Client: What is the target, and where does the binder sit on it?

Consultant: It is a sulfhydryl oxidase from Basidiomycota. The site combines helical surface with neighbouring loops, offering aromatic side chains among charged and polar ones. All structures and binding outcomes here are computed rather than measured.

Client: The target sequence is: MTLGPDGKPCKACSGFQAWTKQVRRETGSQEANKRSKVETSGQTIVEDQADCPADSSRLGRHTWTLLHTIGAYYPAERPSQAHQDSVRQLIGSLAKIYPCPPCASHLQEYISRFPPKTENRSQLERWLCDAHNDVNRRLGKDIFDCSLVSQRWRDGWEDGHCD

The starting design, a nanobody, is: QVQLQESGGGLVQPGGSLRLSCAASGLTSSDYAMSWYRQAPGKERELVATTNPDGDKTQYADSVKGRFTISRDNAKNTVSLQMNSLKPEDTAVYYCNLFLREGNDFTDYWGQGTQVTVSS

Co-folded model of the target and the binder:
């Protein structure tokens, strides 16, 4: 069992492992389990349109989800130099090619002002949260309280509703 | 209230040098980046050089790398731009920018601009 950054089972990994086991199970009973699935996560219109090209809002939400999850799984202490370099390269490349030129340009400026902090997980998580708030400010959105970044993206909320 | 005071602009011949300076007052935090931007007539404002809050990391526009050097003095809250080997295409109004982080929020402060003209 692979563990996530909080010492619990890896939430980002489980879908792949579950998918592998489901494929073997479906070899014998595919019709019984078809689709009961997925179609009813509670958002019919959103889920039906999930098979269409993303608009800018969905792209942004998924991009930030990916980035914050990378931060949550980042080594708590002393990441290797190769890992540090990979994260900096990922963020720098994203800022150059993001398919919204004004968004990409703003992220490039932010990175020039505040280079990514990659020396440990706490630094990277805070850096990602601050970068996200710069985007929120430019879009007129509410500012997120970065003291809560670990609850939002790694540990789940203290009231337990993510459990 | 944060205020920025720029100095050092002027007229210079191609190949010459100038040093721009920008002093900040009224700061409530040391967590700020300082930058120089420029805007030539008919063009959009562009980033020229920036330095992070600690002053140990800098970034430059490709068009000025090797010719311009940004430096900051955190004791005086001052940023300077040493401009060497100036070219006519460096002619522009140069703006000091201070990007201040306070808690979870960010504010841009801008100077009034100083003219740099490179002409024979």
């Amino acid at each position: 069992m692979t563990l996530g950054p909080d010492g619990k089972p890896c939430k980002a990994c489980s879908g792949f492992q579950a998918w592998t086991k489901q494929v073997r199970r479906e070899t014998g009973s595919q019709e019984a389990n078809k689709r009961s699935k997925v179609e009813t996560s509670g958002q019919t219109i959103v889920e039906d349109q999930a098979d269409c090209p993303a608009d800018s809002s969905r792209l942004g939400r998924h991009t930030w989800t990916l980035l914050h999850t990378i931060g949550a799984y980042y080594p708590a202490e002393r990441p290797s130099q190769a890992h540090q370099d990979s994260v900096r390269q990922l963020i720098g490349s994203l800022a150059k090619i993001y398919p919204c030129p004004p968004c990409a340009s703003h992220l490039q400026e932010y990175i020039s002002r505040f280079p990514p902090k990659t020396e440990n997980r706490s630094q990277l998580e805070r850096w990602l949260c601050d970068a996200h708030n710069d985007v929120n400010r430019r879009l007129g959105k509410d500012i997120f309280d970065c003291s809560l970044v670990s609850q939002r993206w790694r540990d789940g909320w203290e009231d337990g509703h993510c459990d | 209230q944060v205020q920025l005071q720029e100095s050092g602009g002027g007229l210079v011949q191609p190949g010459g040098s100038l040093r721009l300076s920008c002093a900040a007052s009224g700061l409530t935090s040391s967590d700020y980046a300082m930058s120089w931007y420029r805007q030539a007539p008919g063009k959009e404002r562009e980033l020229v050089a920036t330095t992070n809050p600690d002053g140990d990391k800098t970034q430059y526009a490709d068009s000025v790398k090797g010719r311009f050097t940004i430096s900051r003095d955190n004791a005086k809250n001052t940023v300077s731009l040493q401009m060497n080997s100036l070219k006519p295409e460096d002619t522009a109004v140069y703006y000091c920018n201070l990007f201040l982080r306070e808690g979870n929020d960010f504010t841009d402060y801008w100077g009034q601009g100083t003219q740099v003209t490179v002409s024979s």

With each chain numbered sequentially, what does F99→I in the binder's CDR3 do?

Consultant: The mutant ranks far lower than the starting design. F99 lies against the target's Y110, R113 and F114, whereas the isoleucine version has no reliable placement. A flat ring probably suits these aromatic and arginine neighbours better than a branched aliphatic group.

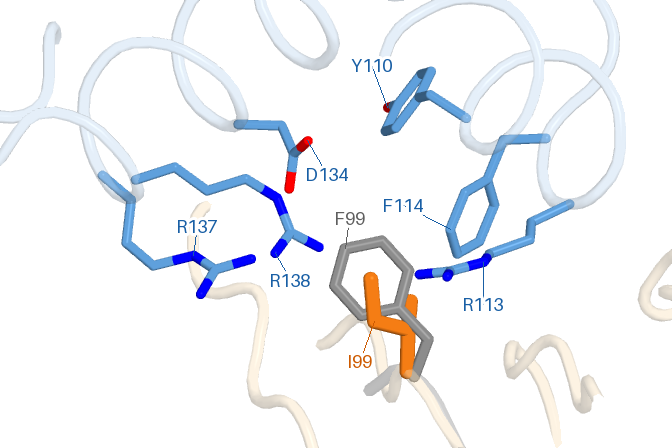
F99→I near the target's Y110, R113 and F114, with the old side chain gray, the new one orange and target residues blue. In every panel, a dashed line is a polar contact in that particular model; the text counts only contacts that most of the models share.

Client: What about F99→D?

Consultant: It is much less likely to bind, by the model, and its pose is uncertain. Aspartate could in principle pair with the target's R113, but charge apparently cannot replace the ring's contact with Y110 and F114. Both substitutions point to a need for aromatic surface.

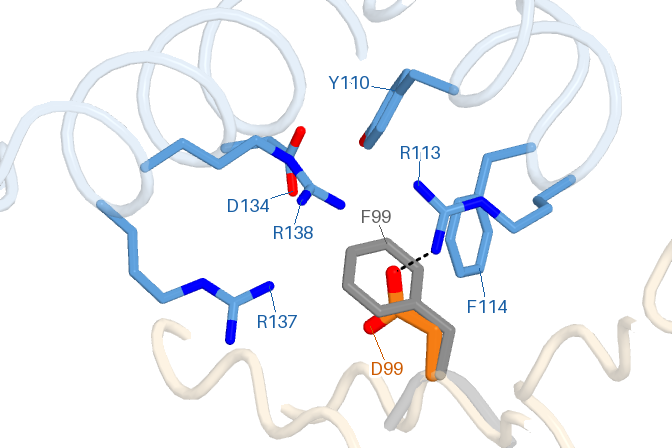
F99→D with the target's Y110, R113 and F114.

Client: And F106→L, further along CDR3?

Consultant: That ranks lower. F106 reaches across the target's Y110, D130, N133, D134 and R137. Leucine stays hydrophobic but may cover this broad patch less well, though the mutant cannot be placed firmly enough to tell.

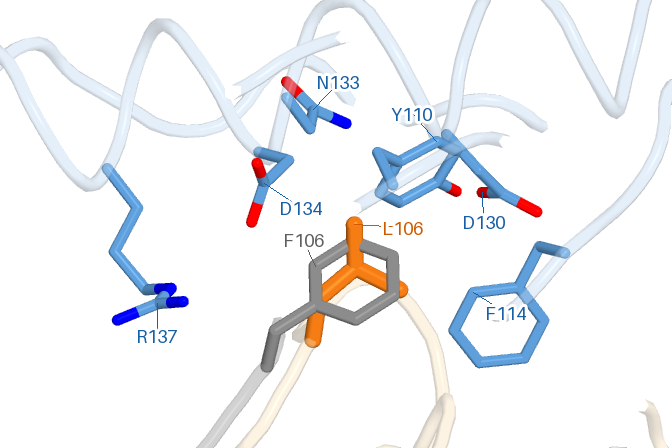
F106→L among the target's Y110, D130, N133, D134 and R137.

Client: How does N104→G in the same loop fare?

Consultant: It falls far down the ranking. N104 hydrogen-bonds to the target's R126 and the backbone of C146, and rests against D145. Glycine removes the side-chain amide and adds flexibility, either of which could explain why no dependable pose emerges.

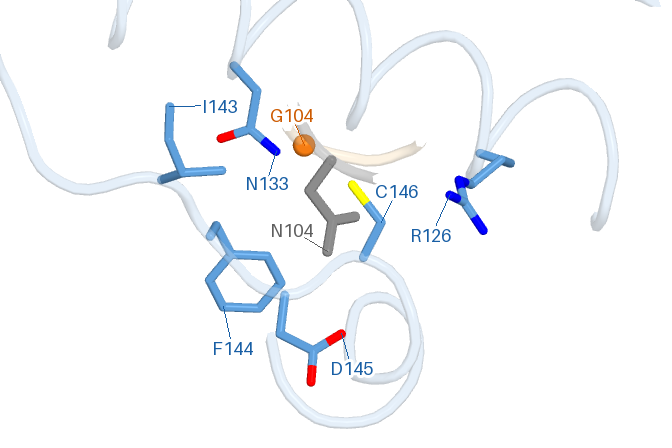
N104→G beside the target's R126, D145 and C146.

Client: What happens with N104→K?

Consultant: By the model, binding is much less likely, and the pose is unresolved. Lysine is longer, cannot accept a hydrogen bond, and would bring positive charge near the target's R126. Together with glycine, it suggests that this spot suits a compact amide able to both donate and accept.

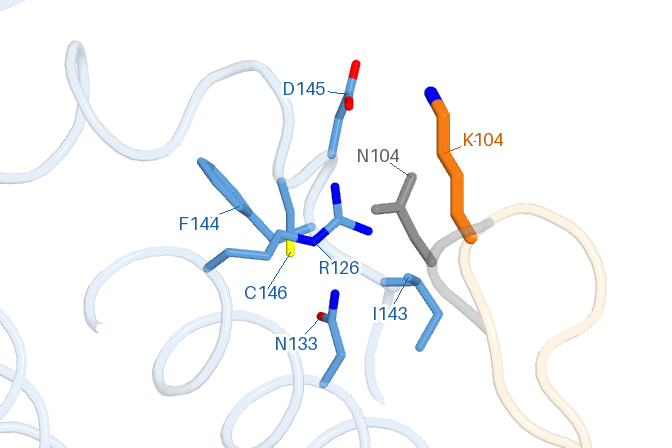
N104→K laid onto the earlier design's pose, near the target's R126, D145 and C146.

Client: What of N97→L, at the base of CDR3?

Consultant: The mutant ranks far lower. N97 hydrogen-bonds to the target's R113, while the leucine version finds no convincing position. Leucine is similar in size but nonpolar, so the arginine presumably loses a partner.

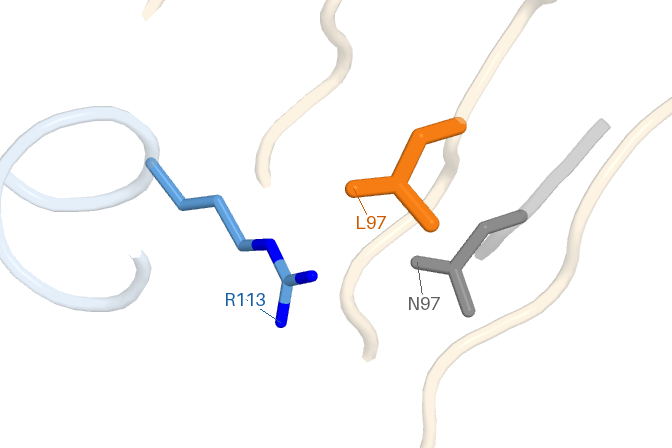
N97→L next to the target's R113.

Client: In CDR1, what does D31→E do?

Consultant: It ranks higher and becomes the best design so far. D31 only grazes the target's F114, but glutamate, one methylene longer with the same charge, settles against it. Elsewhere, the binder's N104 gains a backbone hydrogen bond to the target's N133, its D105 meets the target's I143, and its F106 trades contact with the target's R137 for F114. The benefit may come from the extra reach, these CDR3 adjustments, or both.

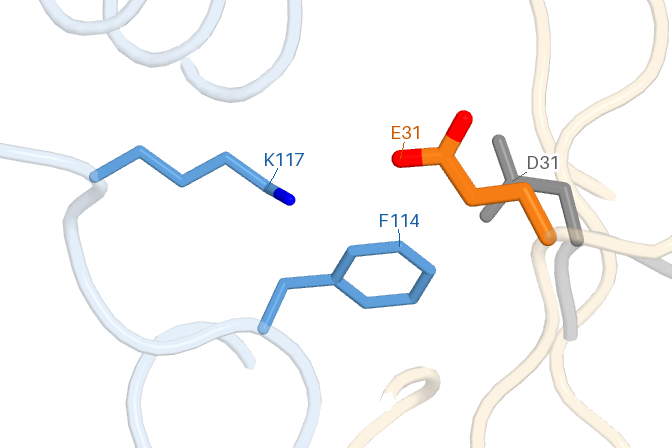
D31→E with the target's F114 and K117.

Client: With E31 carried forward, what about K57→V in CDR2?

Consultant: This mutant is more likely to bind, by the model, and is now the best design so far. K57 touches the target's P115 but sits near the like charge of its R88. Valine keeps the proline contact without the charge, which plausibly relieves repulsion. The binder's F106 also regains contact with the target's R137.

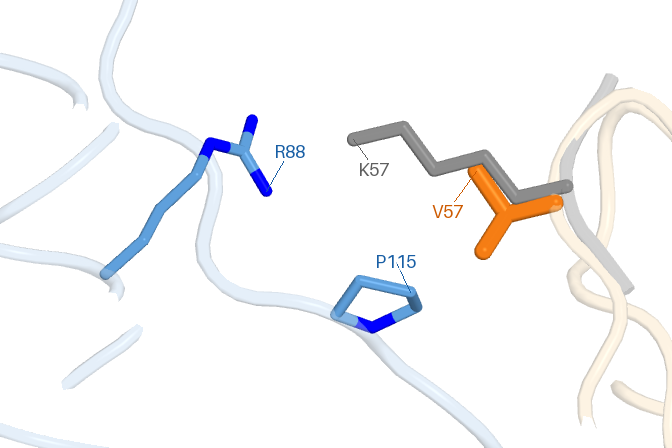
K57→V near the target's R88 and P115.

Client: On the design with E31 and V57, how does N52→R in CDR2 do?

Consultant: It ranks far lower. N52 rests on the target's P115, whereas arginine lies against F114. The binder's P53 loses that same F114, its R101 stops packing on the target's D130, and its G103 loses a backbone hydrogen bond to the target's R126. New contacts, including a salt bridge from binder D105 to target R137, apparently do not compensate. The long side chain may unsettle the fit.

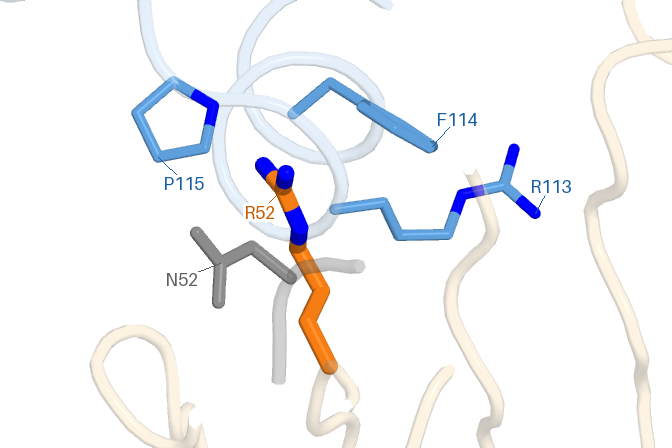
N52→R beside the target's R113, F114 and P115.

Client: What does F106→T give?

Consultant: Binding becomes less likely, by the model. Threonine hydrogen-bonds to the target's R137 but gives up the ring's packing on Y110, F114, D130, D134 and R137. The binder's G103 and N104 also lose backbone hydrogen bonds, to the target's R126 and N133 respectively. A small polar group seems a poor exchange for that coverage.

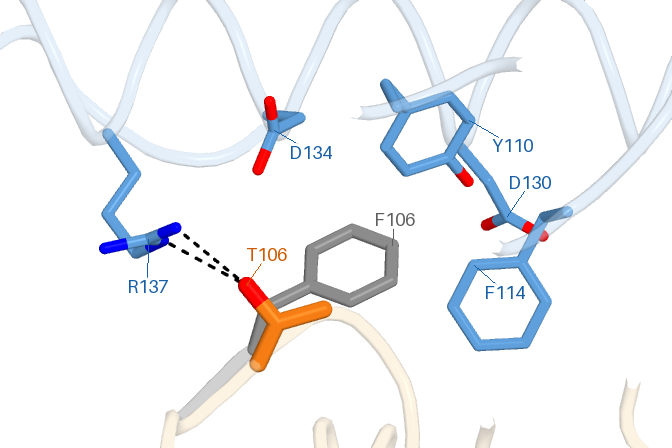
F106→T among the target's Y110, F114, D130, D134 and R137.

Client: And N52→L?

Consultant: It lands far below the best design so far, with no trustworthy pose to replace N52's contact with the target's P115. Leucine is close to asparagine in size, so length alone cannot explain both substitutions here. The amide's shape or polarity may matter, perhaps to the conformation of CDR2.

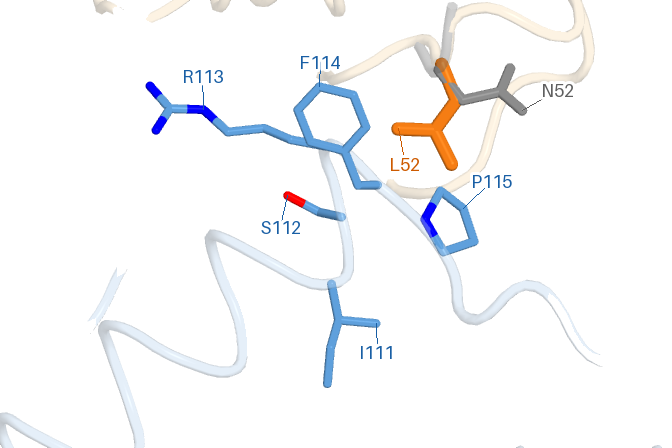
N52→L laid onto the earlier design's pose, near the target's F114 and P115.

Client: How about N97→T?

Consultant: The mutant is much less likely to bind, by the model, and its placement is doubtful. Threonine is polar, but shorter and branched, so it may miss the hydrogen bond that N97 makes to the target's R113. Taken with leucine, this suggests that both polarity and reach count.

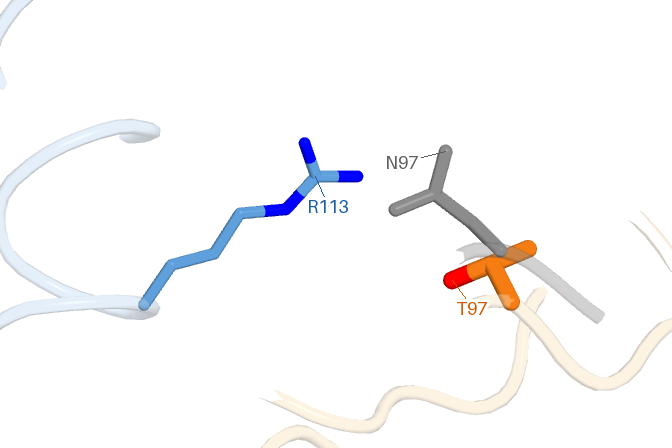
N97→T next to the target's R113.

Client: Where does F106→M rank?

Consultant: Far lower. Methionine keeps contact with the target's F114 but loses Y110, D130, D134 and R137. A new salt bridge between binder E31 and target K117 does not rescue it. A flexible chain probably cannot reproduce the ring's broad, rigid face.

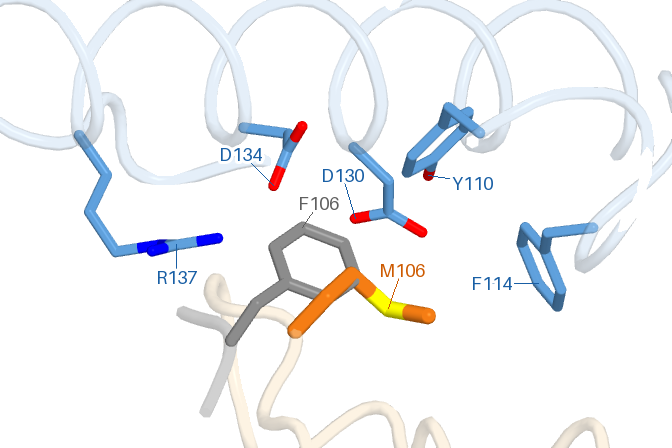
F106→M with the target's Y110, F114, D130, D134 and R137.

Client: What is the result of A33→W in CDR1?

Consultant: By the model, it is far less likely to bind. A33 tucks its methyl group against the target's R113, and the tryptophan version has no settled pose. There is probably too little room for so large a ring.

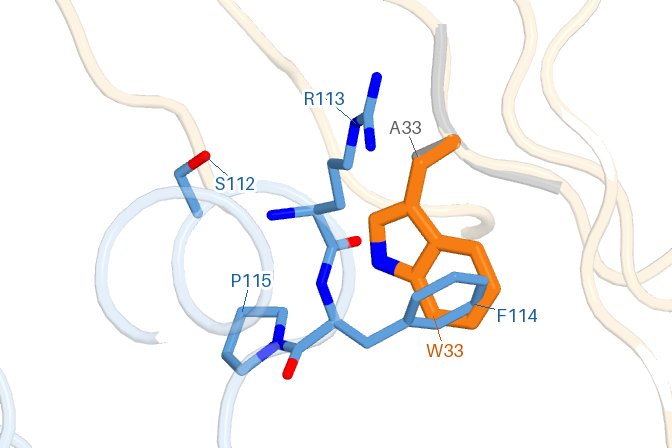
A33→W laid onto the earlier design's pose, near the target's R113 and F114.

Client: And Y32→M, next door?

Consultant: That ranks much lower. Tyrosine and methionine both merely brush the target's F114, so direct contacts do not explain it. Elsewhere, binder N52 leaves target P115, binder R101 loses its packing on target D130, and binder G103 loses its hydrogen bond to target R126, although other contacts form. The tyrosine may help hold the binder's loops in shape.

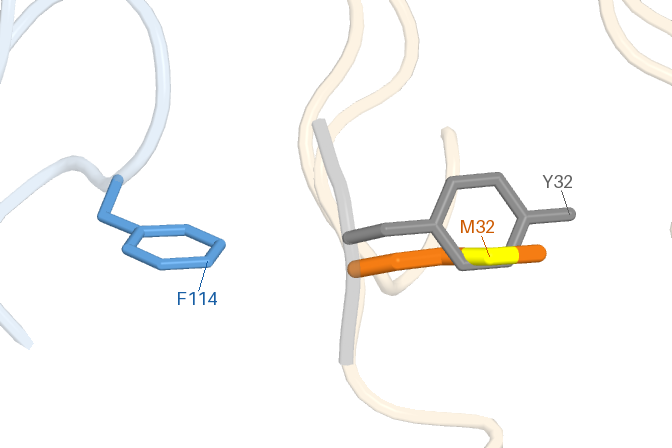
Y32→M beside the target's F114.

Client: What does F106→W do?

Consultant: It drops far in the ranking. F106's contacts with the target's Y110, F114, D130, D134 and R137 give way to an uncertain pose. Being aromatic is apparently not enough, and the larger ring may not fit. Phenylalanine outranks every replacement tried here, though size alone does not explain their order.

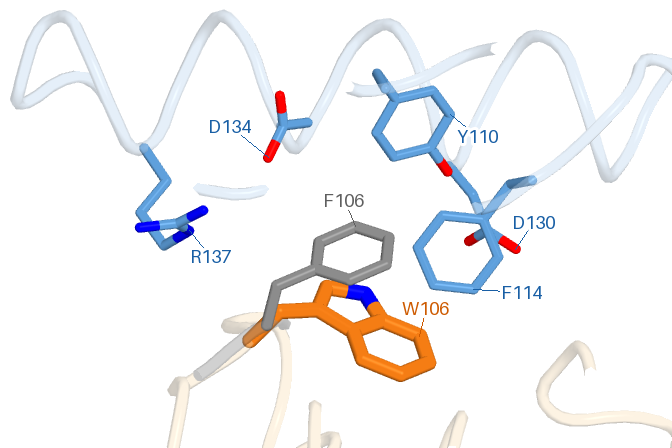
F106→W among the target's Y110, F114, D130, D134 and R137.

Client: Which design is best overall?

Consultant: The one carrying D31→E and K57→V. It ranks far higher than the start, and its predicted interface is moderately confident.

Its sequence is: QVQLQESGGGLVQPGGSLRLSCAASGLTSSEYAMSWYRQAPGKERELVATTNPDGDVTQYADSVKGRFTISRDNAKNTVSLQMNSLKPEDTAVYYCNLFLREGNDFTDYWGQGTQVTVSS

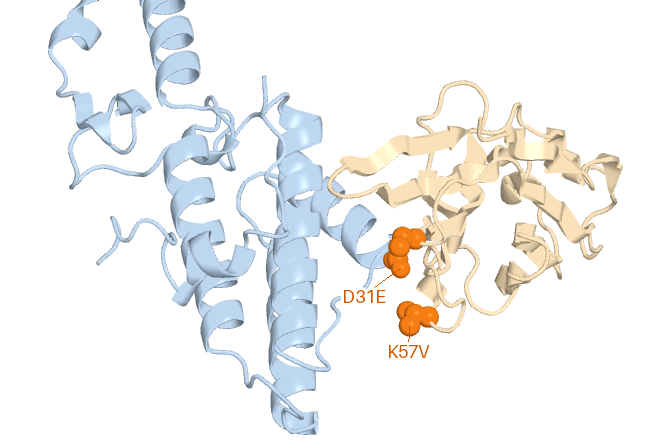
The final complex, with the target pale blue, the binder pale orange and the side chains changed by D31→E and K57→V as orange spheres.

Client: So what does this target want from a binder?

Consultant: The predictions favor an interface carried largely by CDR3. Phenylalanines at binder positions 99 and 106 cover the target's Y110 and F114, with the former also reaching R113 and the latter D130, D134 and R137. Asparagine is preferred at 97, facing the target's R113, and at 104, bridging its R126 and C146 backbone. The binder's Y37 and D108 also engage target R113, and its R101 pairs with target D130, though no substitution tests those positions.

Around that core, the predictions favor glutamate over aspartate at binder position 31, and uncharged valine over lysine at 57, near the target's P115 and R88. They also favor keeping the binder's Y32, small A33 and N52. They argue against bulk at 33, positive charge at 52, 57 or 104, and exchanging the core rings or amides for side chains that match only in size, polarity or hydrophobicity.